Substitutions in a minibinder against a Legionella arginine-binding protein

The target is the arginine ABC transporter substrate-binding protein from Legionella: MRKIILFLTVLLLSPLHAQTINIGILPYNPPFEMEADQKNHFFGFEIDIMMELCKRMQTDCHYIPLTFAEIFTKLLTNEIDLGLGSISITEQRRINYLFSLPYMKSTGQFITNIDSQIHGIDDIRNKRVGSVEGSLFKALVLEKFNDEVVIIEYPTLSEVFQALADGKIDIVITDGGAAKYWVVSNSHLFKLVGNEIPIGIGYGIMANKKHKELIETINKLLLDIEADGSYLKIYKRYFG

The starting design is an 80-residue minibinder: MIDIEELKERAEAVRDKLREYIDDDDDDDDDDDIREALQYAYMYVWLYLDQDGIESVGSWFIDDFDEQLTTVEEALEALS

Modelled complex:
Amino acid sequence: MRKIILFLTVLLLSPLHAQTINIGILPYNPPFEMEADQKNHFFGFEIDIMMELCKRMQTDCHYIPLTFAEIFTKLLTNEIDLGLGSISITEQRRINYLFSLPYMKSTGQFITNIDSQIHGIDDIRNKRVGSVEGSLFKALVLEKFNDEVVIIEYPTLSEVFQALADGKIDIVITDGGAAKYWVVSNSHLFKLVGNEIPIGIGYGIMANKKHKELIETINKLLLDIEADGSYLKIYKRYFG
Amino acid sequence: MIDIEELKERAEAVRDKLREYIDDDDDDDDDDDIREALQYAYMYVWLYLDQDGIESVGSWFIDDFDEQLTTVEEALEALS
Repeated sequence: MRKIILFLTVLLLSPLHAQTINIGILPYNPPFEMEADQKNHFFGFEIDIMMELCKRMQTDCHYIPLTFAEIFTKLLTNEIDLGLGSISITEQRRINYLFSLPYMKSTGQFITNIDSQIHGIDDIRNKRVGSVEGSLFKALVLEKFNDEVVIIEYPTLSEVFQALADGKIDIVITDGGAAKYWVVSNSHLFKLVGNEIPIGIGYGIMANKKHKELIETINKLLLDIEADGSYLKIYKRYFG
Repeated sequence: MIDIEELKERAEAVRDKLREYIDDDDDDDDDDDIREALQYAYMYVWLYLDQDGIESVGSWFIDDFDEQLTTVEEALEALS
């Protein structure tokens, strides 16, 4: 009897094995994802949202730094379970991927150096516009300007801003939330040009189509964090 | 010309009605696709109404938002 009780006690005290979720992220996409001084430690708006979701799911979440293009390919090959990086939900992307409910407005916003002679949308004509490869911004810029601009794509947001600093491009188009964050945080270095341009129906957590149950759980939790005020606390930390 | 205050009042009514459908999670007779569409519509309206406000975007977006809101209003009427 004592040996059976001890055996059952050991089984009951065995740690619950939390499922590990592998999440592809951008290592530099402020204020959505940023790397801390400690290597492979990430923070930002989307990281804090995902951390709250993982806490409520009681899931061990592992963040894997990738390029934007790599997130898409590694979701299809199941090397990652989720993708996160201000990813706009579009009908075209929904053909091959699942998305969570939108957790933030998805917009494009032009941003450049404060001393630039670009003051409005009409000044962008015949300029060099930089954007991240695989984003919707190339198509957005072509729709607005047709062949009146030169679009130059870079694998990472760091390379886009470096190109702006090096004078290889005249203006950047990036996520509206990122552009506003940069201007507020660096009000003497950058300026916005024009208004936000809606793109897609919002930012969503992206998944392989096989992860329907995981996305349904995430959606319920997104509604819960909106309703209990946790979302707005996280949002205000980065945007307000 | 769209009246922004009227648009906000419509959006508030739509958001509140959508939330009522979403919070009724014990109703198992709903189609999974319909439930997902209502959740998306709720988050879409909430993000533009409550997060930053409708007037934070350009005037051409106001026409698109009015059209989307009309579509949601018609869908809600059909469900009632």

All structures and binding effects here are computed, not measured.

Is the Y44T/W46F mutant predicted to strengthen or weaken binding to the target?

Prediction: It strengthens binding and becomes the working design. Both substitutions sit in the binder's second helix. Phe46 gives up the hydrogen bond from Trp46 to the target's Glu226 but still rests against Glu226, Tyr231 and Leu232, so a smaller ring seems sufficient. Tyr44 only grazes the target's Pro102 and Ile201, and Thr44 grazes Pro102 alone. Trimming bulk may help the helix settle, though neither substitution can be credited separately.

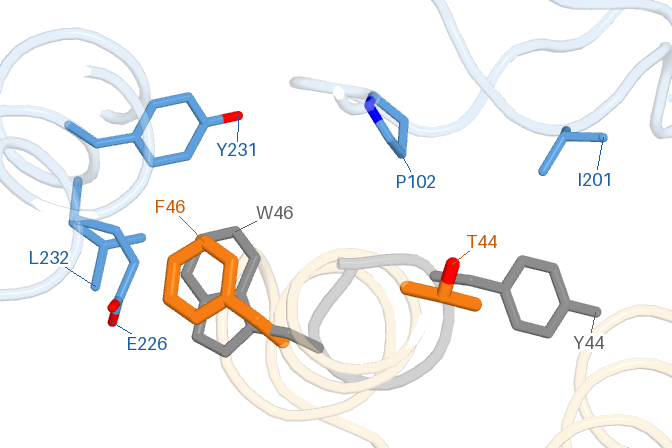
W46F and Y44T near the target's Pro102, Ile201, Glu226, Tyr231 and Leu232, with old side chains gray, new ones orange and target residues blue. Each close-up shows one of several predicted models, with close polar atoms joined by dashes; the text counts only contacts that most of the models share.

Before W60E goes on an order sheet, does it hurt binding?

Prediction: No, it helps, and it is carried forward. In the binder's third helix, Trp60 lies against the target's Ile197 and Pro198, whereas Glu60 merely brushes them and Glu196. The contacts do not explain the gain.

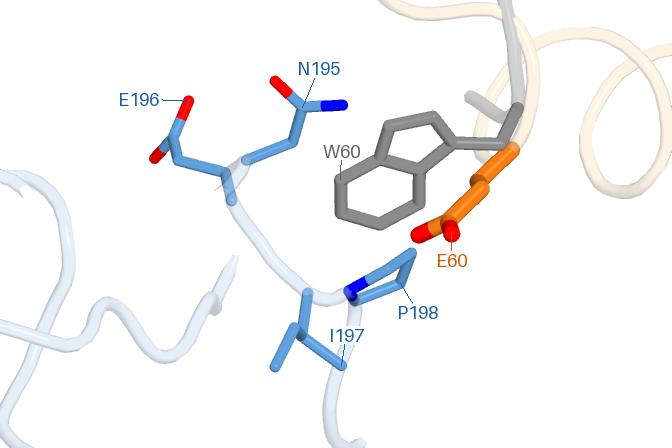
W60E beside the target's Asn195, Glu196, Ile197 and Pro198.

Is I22R/T44I an upgrade?

Prediction: No, a downgrade. In the binder's first helix, Arg22 trades a glancing contact with the target's Leu223 for a salt bridge to Glu226. Ile44 fits against the target's Pro102 and Ile201, while the binder's Tyr40 loses its packing with the target's Arg94. Both new side chains add contacts, so the cause of the decline is unclear.

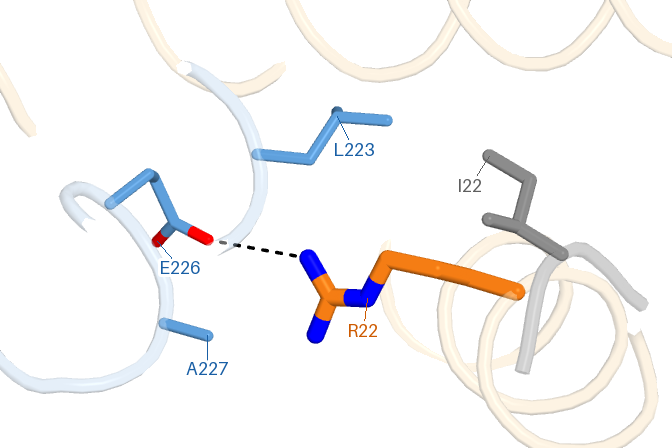
I22R beside the target's Leu223, Glu226 and Ala227.

Compared with the working design, does Q39K/Q51K have improved binding?

Prediction: No, binding declines. Lys39, in the second helix, keeps the glutamine's contacts with the target's Leu101 and Leu223. Farther along, Gln51 hydrogen-bonds to the target's Tyr231 and leans on Tyr235, but Lys51 finds no lasting partner. The binder's Asp52 also loses its salt bridge to the target's Lys105. Position 51 is the likelier culprit, perhaps because a positive charge is unwelcome near that lysine.

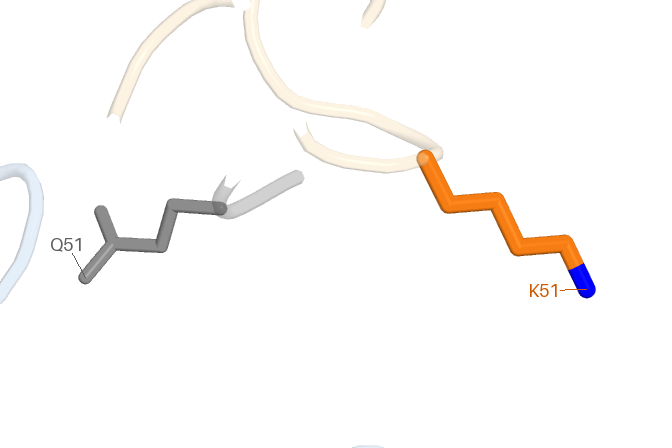
Q51K, with the old binder laid onto the new pose and no target residue near enough to draw.

In which direction does F46M shift affinity?

Prediction: Downward. Phe46 touches the target's Glu226, Tyr231 and Leu232, while Met46 retains only Glu226. Methionine is hydrophobic too, but its thin, flexible chain apparently cannot cover this patch as a flat ring does.

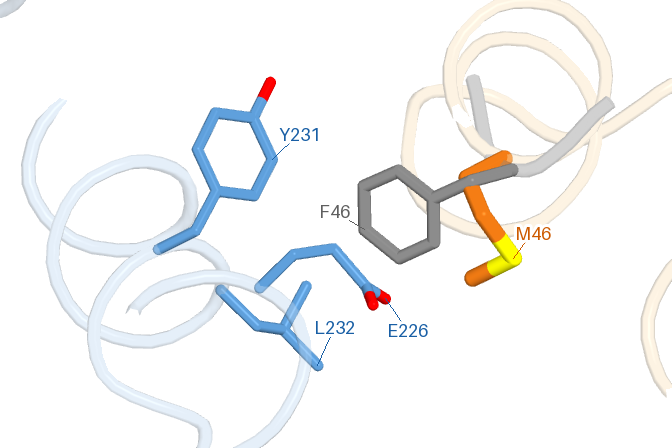
F46M beside the target's Glu226, Tyr231 and Leu232.

Does Y40L/Y48E confer improved recognition of the target?

Prediction: No, recognition is much worse. In the second helix, Tyr40 hydrogen-bonds to the target's Arg94 and Ser100 backbone and lies against Arg94, Leu101 and Pro102. Leu40 touches only Pro102 and Ile201. Tyr48 rests on the target's Lys105, and Glu48 fails to engage it despite the opposite charge. Either loss could be responsible.

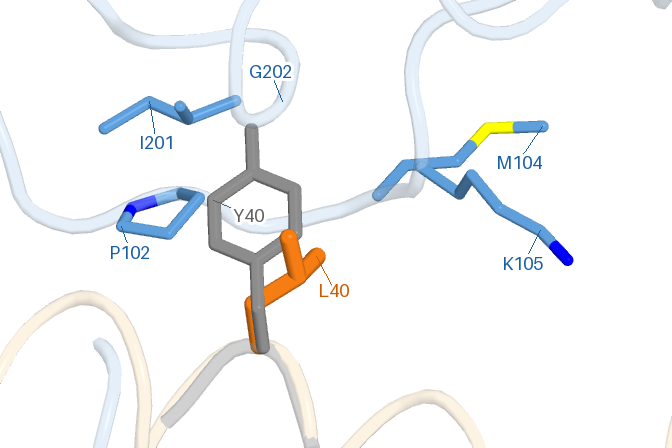
Y40L, with the old binder laid onto the new pose, near the target's Pro102, Met104, Lys105, Ile201 and Gly202.

Would D52I strengthen or weaken binding?

Prediction: It weakens binding greatly. Asp52, in the loop after the binder's second helix, forms a salt bridge with the target's Lys105 and a hydrogen bond with Tyr235. Isoleucine can form neither and makes no lasting contact. Farther away, the binder's Arg19 loses its salt bridge to the target's Glu226, suggesting that this small polar residue helps position the whole binder.

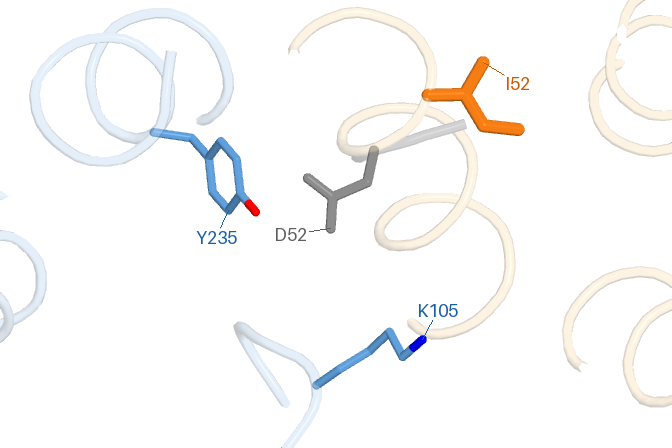
D52I beside the target's Lys105 and Tyr235.

Suppose we order M43F/Q51L: does it hurt binding?

Prediction: Yes, binding suffers badly. Met43, in the middle of the second helix, nestles against the target's Leu101, Pro102 and Leu223. Phe43 reaches Leu222 and Glu226 as well, but the binder's Phe46 loses the target's Leu232, hinting at crowding. Leu51 touches the target's Tyr231 and Tyr235 without the glutamine's hydrogen bond. The extra bulk, the missing bond or both may be to blame.

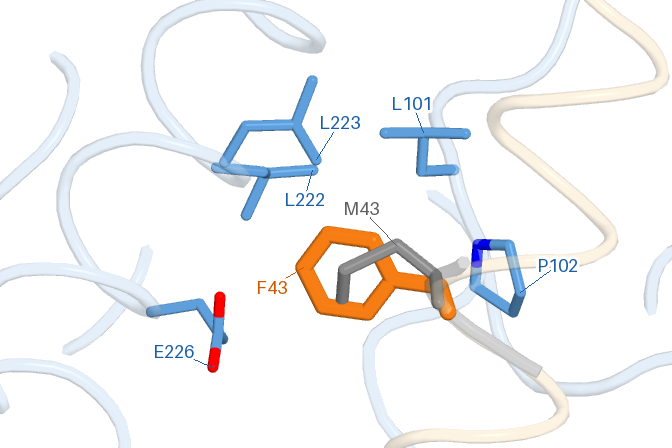
M43F among the target's Leu101, Pro102, Leu222, Leu223 and Glu226.

Does D50V/I54F count as an upgrade?

Prediction: Yes, an upgrade, and it becomes the working design. In the second helix, Asp50 hardly reaches the target's Leu232, whereas Val50 sits against it, giving a hydrophobic residue a hydrophobic partner. Loop position 54 has no lasting target contact as either isoleucine or phenylalanine. The binder's Gln51 gains the target's Met104 and a hydrogen bond to the Lys105 backbone, although the binder's Asp52 loses its salt bridge. Valine offers the readier explanation, but it is not tested alone.

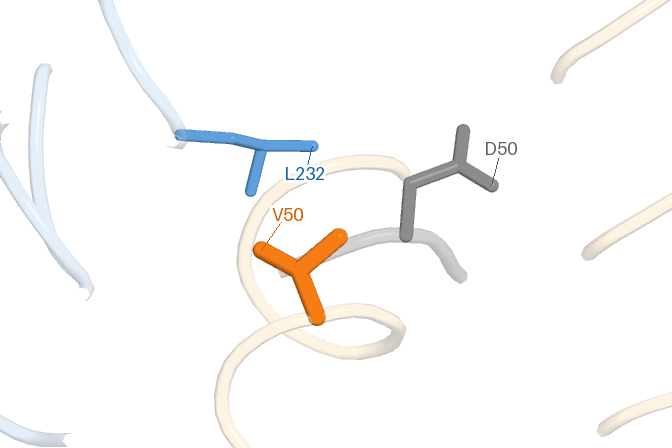
D50V beside the target's Leu232.

Against this working design, does R35K/Y40M have improved binding?

Prediction: No, binding is on a par, and the working design stays. Position 35, in the second helix, stays clear of the target with either side chain. Met40 loses the tyrosine's hydrogen bonds to the backbone of the target's Phe99 and Ser100, but keeps Leu101 and Pro102 and adds Ile201. A new salt bridge from the binder's Glu36 to the target's Arg94 may also compensate.

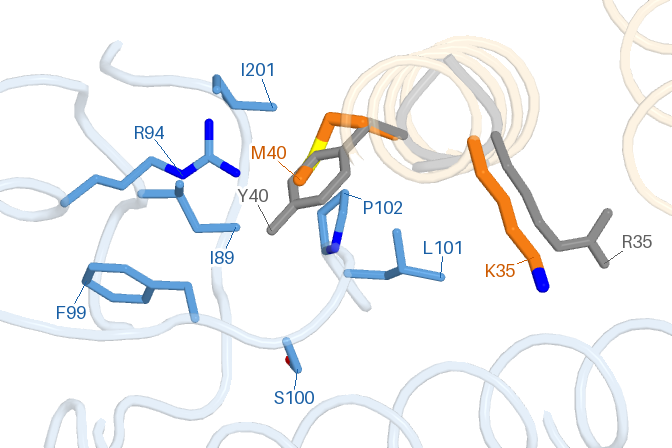
Y40M and R35K, with the target's Ile89, Arg94, Phe99, Ser100, Leu101, Pro102 and Ile201.

Which way does E36L/L47V move affinity?

Prediction: Affinity likely drops. In the second helix, Glu36 has no lasting partner, and Leu36 only skims the target's Leu101 and Asn219. Leu47 spans the target's Pro102, Tyr103, Met104 and Tyr231. The shorter Val47 picks up Lys105 but loses Pro102 and Tyr231, and the binder's Gln51 loses its bond to the Lys105 backbone. Insufficient reach at 47 is a plausible cause.

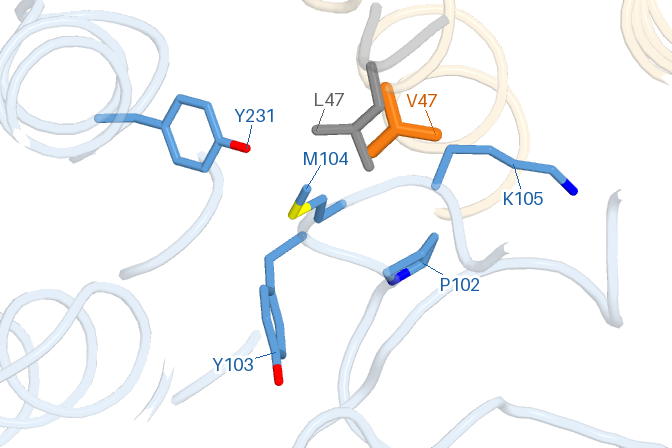
L47V among the target's Pro102, Tyr103, Met104, Lys105 and Tyr231.

Does G58Y improve recognition of the target?

Prediction: No, recognition worsens sharply. The backbone of Gly58, in the binder's loop, hydrogen-bonds to the backbone of the target's Glu196. Tyr58 touches Asn195 instead, and the binder's Ser56 loses its own backbone bond to Glu196. Glycine probably permits a close approach or a loop shape that a large side chain prevents.

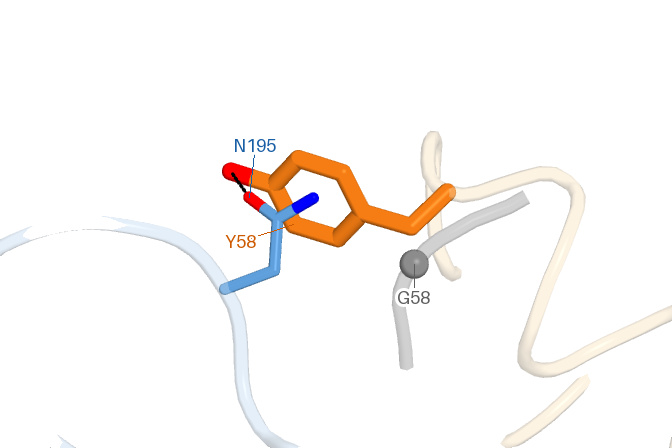
G58Y, with the old binder laid onto the new pose, beside the target's Asn195.

Does Y40M by itself strengthen or weaken binding?

Prediction: Neither; binding stays about the same, and Tyr40 is retained. Again methionine exchanges the hydrogen bonds to the target's Phe99 and Ser100 for contact with Ile201, and the binder's Glu36 pairs with the target's Arg94. The earlier R35K therefore seems to have mattered little.

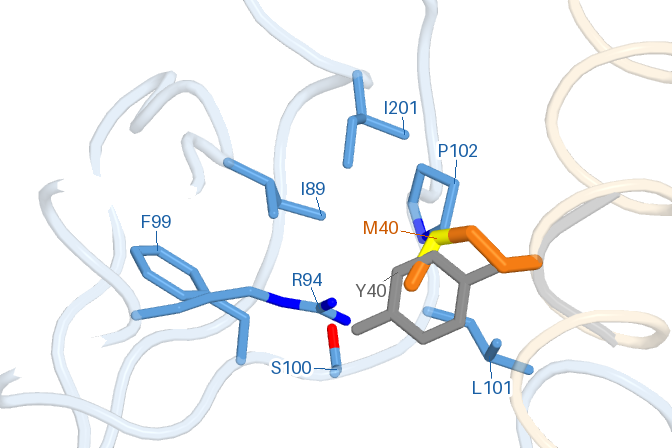
Y40M near the target's Ile89, Arg94, Phe99, Ser100, Leu101, Pro102 and Ile201.

If Q51P/G53E goes on the order sheet, does it hurt binding?

Prediction: Yes, binding suffers. Gln51 touches the target's Met104, Lys105 and Tyr235 and hydrogen-bonds to Tyr231 and the Lys105 backbone. Pro51 offers just a backbone bond to Tyr235 and may distort the end of its helix. In the loop, Gly53 grazes the target's Lys105, while Glu53 reaches Phe239 and Gly240. That new contact evidently does not offset the losses, which include the bonds from the binder's Ser56 to the target's Glu196.

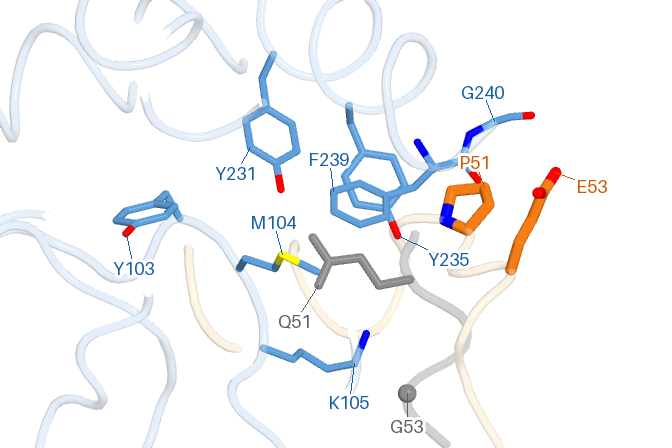
Q51P and G53E near the target's Tyr103, Met104, Lys105, Tyr231, Tyr235, Phe239 and Gly240.

Is Y40F/Q68W an upgrade?

Prediction: No, more of a sidegrade, and it is not kept. Without the hydroxyl, Phe40 loses the bonds to the target's backbone but still covers Leu101 and Pro102. Position 68, in the third helix, stays off the target before and after. As with methionine, hydrophobic cover at 40 seems enough. This casts some suspicion on Y48E in the earlier Y40L/Y48E mutant, although leucine also missed Leu101.

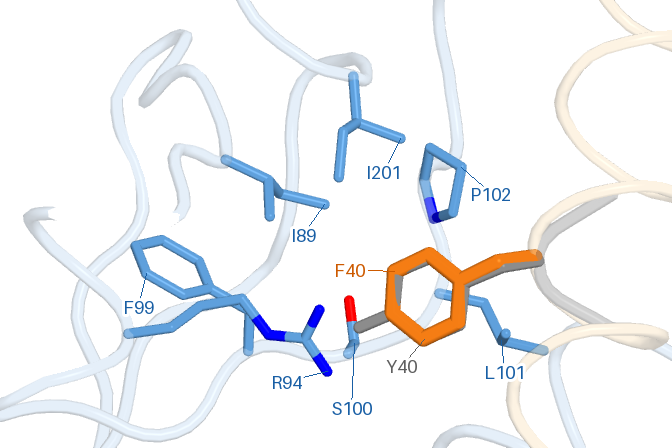
Y40F near the target's Ile89, Arg94, Phe99, Ser100, Leu101, Pro102 and Ile201.

Compared with the working design, does L47W bind better?

Prediction: No, binding declines steeply. Trp47 touches the target's Tyr103, Met104 and Lys105 but loses leucine's contacts with Pro102 and Tyr231, and the binder's Phe46 slips off the target's Leu232. The smaller valine loses these same contacts, so the site appears to select for leucine's size and shape.

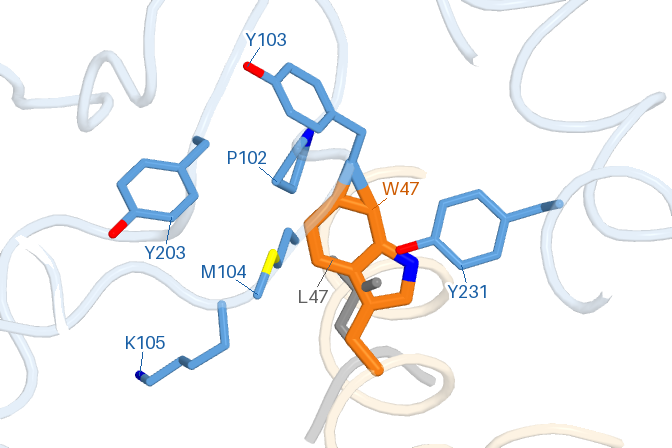
L47W among the target's Pro102, Tyr103, Met104, Lys105, Tyr203 and Tyr231.

In which direction does R19N/S56R shift affinity?

Prediction: Far downward. From the first helix, Arg19 forms a salt bridge with the target's Glu226 and a hydrogen bond to the Leu223 backbone; the short, neutral Asn19 makes neither. In the loop, Ser56 holds the target's Glu196 through hydrogen bonds, including one between backbones, and Arg56 loses hold despite its complementary charge. Two polar anchors vanish together, so their costs cannot be separated.

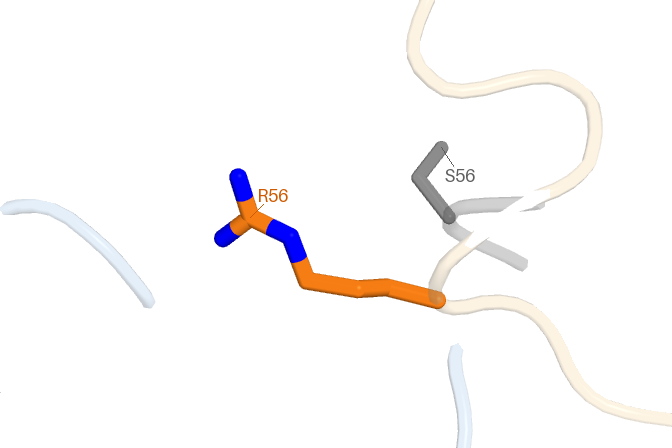
S56R, with the old binder laid onto the new pose and no target residue near enough to draw.

Does Q39T/M43W confer improved recognition?

Prediction: No, recognition is far worse. Thr39 keeps the target's Leu101 but falls short of Leu223. Trp43 keeps methionine's partners and adds the target's Tyr103, Leu222 and Glu226. Like phenylalanine, it touches more residues in a mutant that fares much worse. A ring may be too bulky here, though both are tested only alongside another substitution.

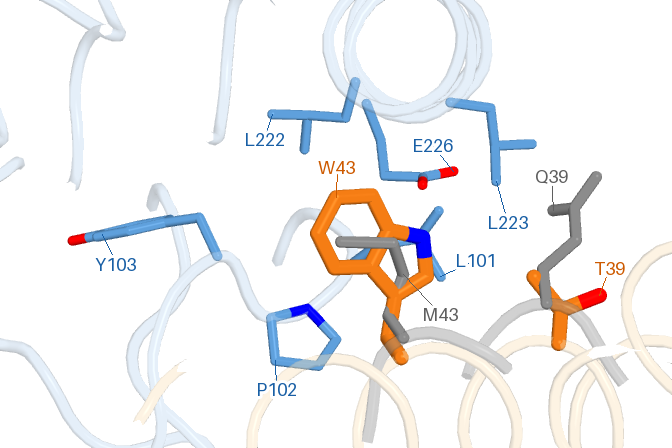
M43W and Q39T near the target's Leu101, Pro102, Tyr103, Leu222, Leu223 and Glu226.

The best design overall carries Y44T/W46F/D50V/I54F/W60E and is predicted to bind far better than the start, with a confidently modelled interface.

Its sequence is: MIDIEELKERAEAVRDKLREYIDDDDDDDDDDDIREALQYAYMTVFLYLVQDGFESVGSEFIDDFDEQLTTVEEALEALS

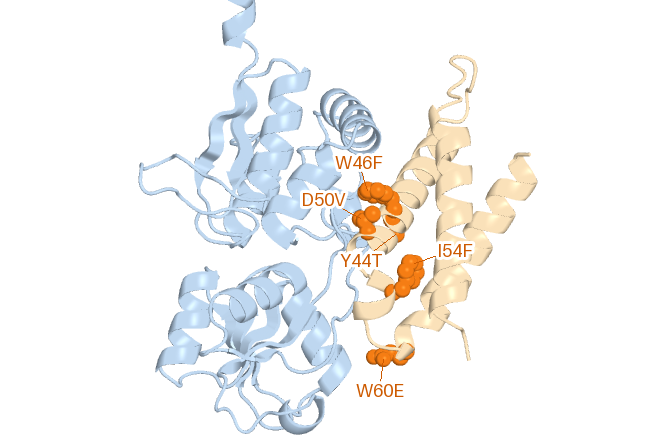
The final complex, with the target pale blue, the binder pale orange and side chains that differ from the start as orange spheres.

What, then, does this target want? The predictions favor a binder helix with well-fitted hydrophobic side chains: flexible methionine at 43 against the target's Leu101, Pro102 and Leu223, phenylalanine at 46 against Tyr231 and Leu232, leucine at 47 reaching from Pro102 to Tyr231, and probably valine at 50 against Leu232. Binder position 40 accepts tyrosine, phenylalanine or methionine. The binder's Gln39, Tyr42 and Tyr48 add contacts along this helix, and its Val57 and Phe61 meet the target's Pro198.

Around this core, the predictions favor keeping the binder's polar anchors: Arg19 for the target's Glu226, Gln51 for Tyr231 and the Lys105 backbone, and small Ser56 and Gly58 for Glu196. They also prefer aspartate to isoleucine at binder position 52, even though its salt bridge does not persist, and glutamate to tryptophan at 60.

They argue against a bulky side chain at 47 or 58, against methionine at 46 and, less certainly, against rings at 43 or replacing Gln51. Extra contacts or an opposite charge placed nearby do not by themselves improve predicted binding.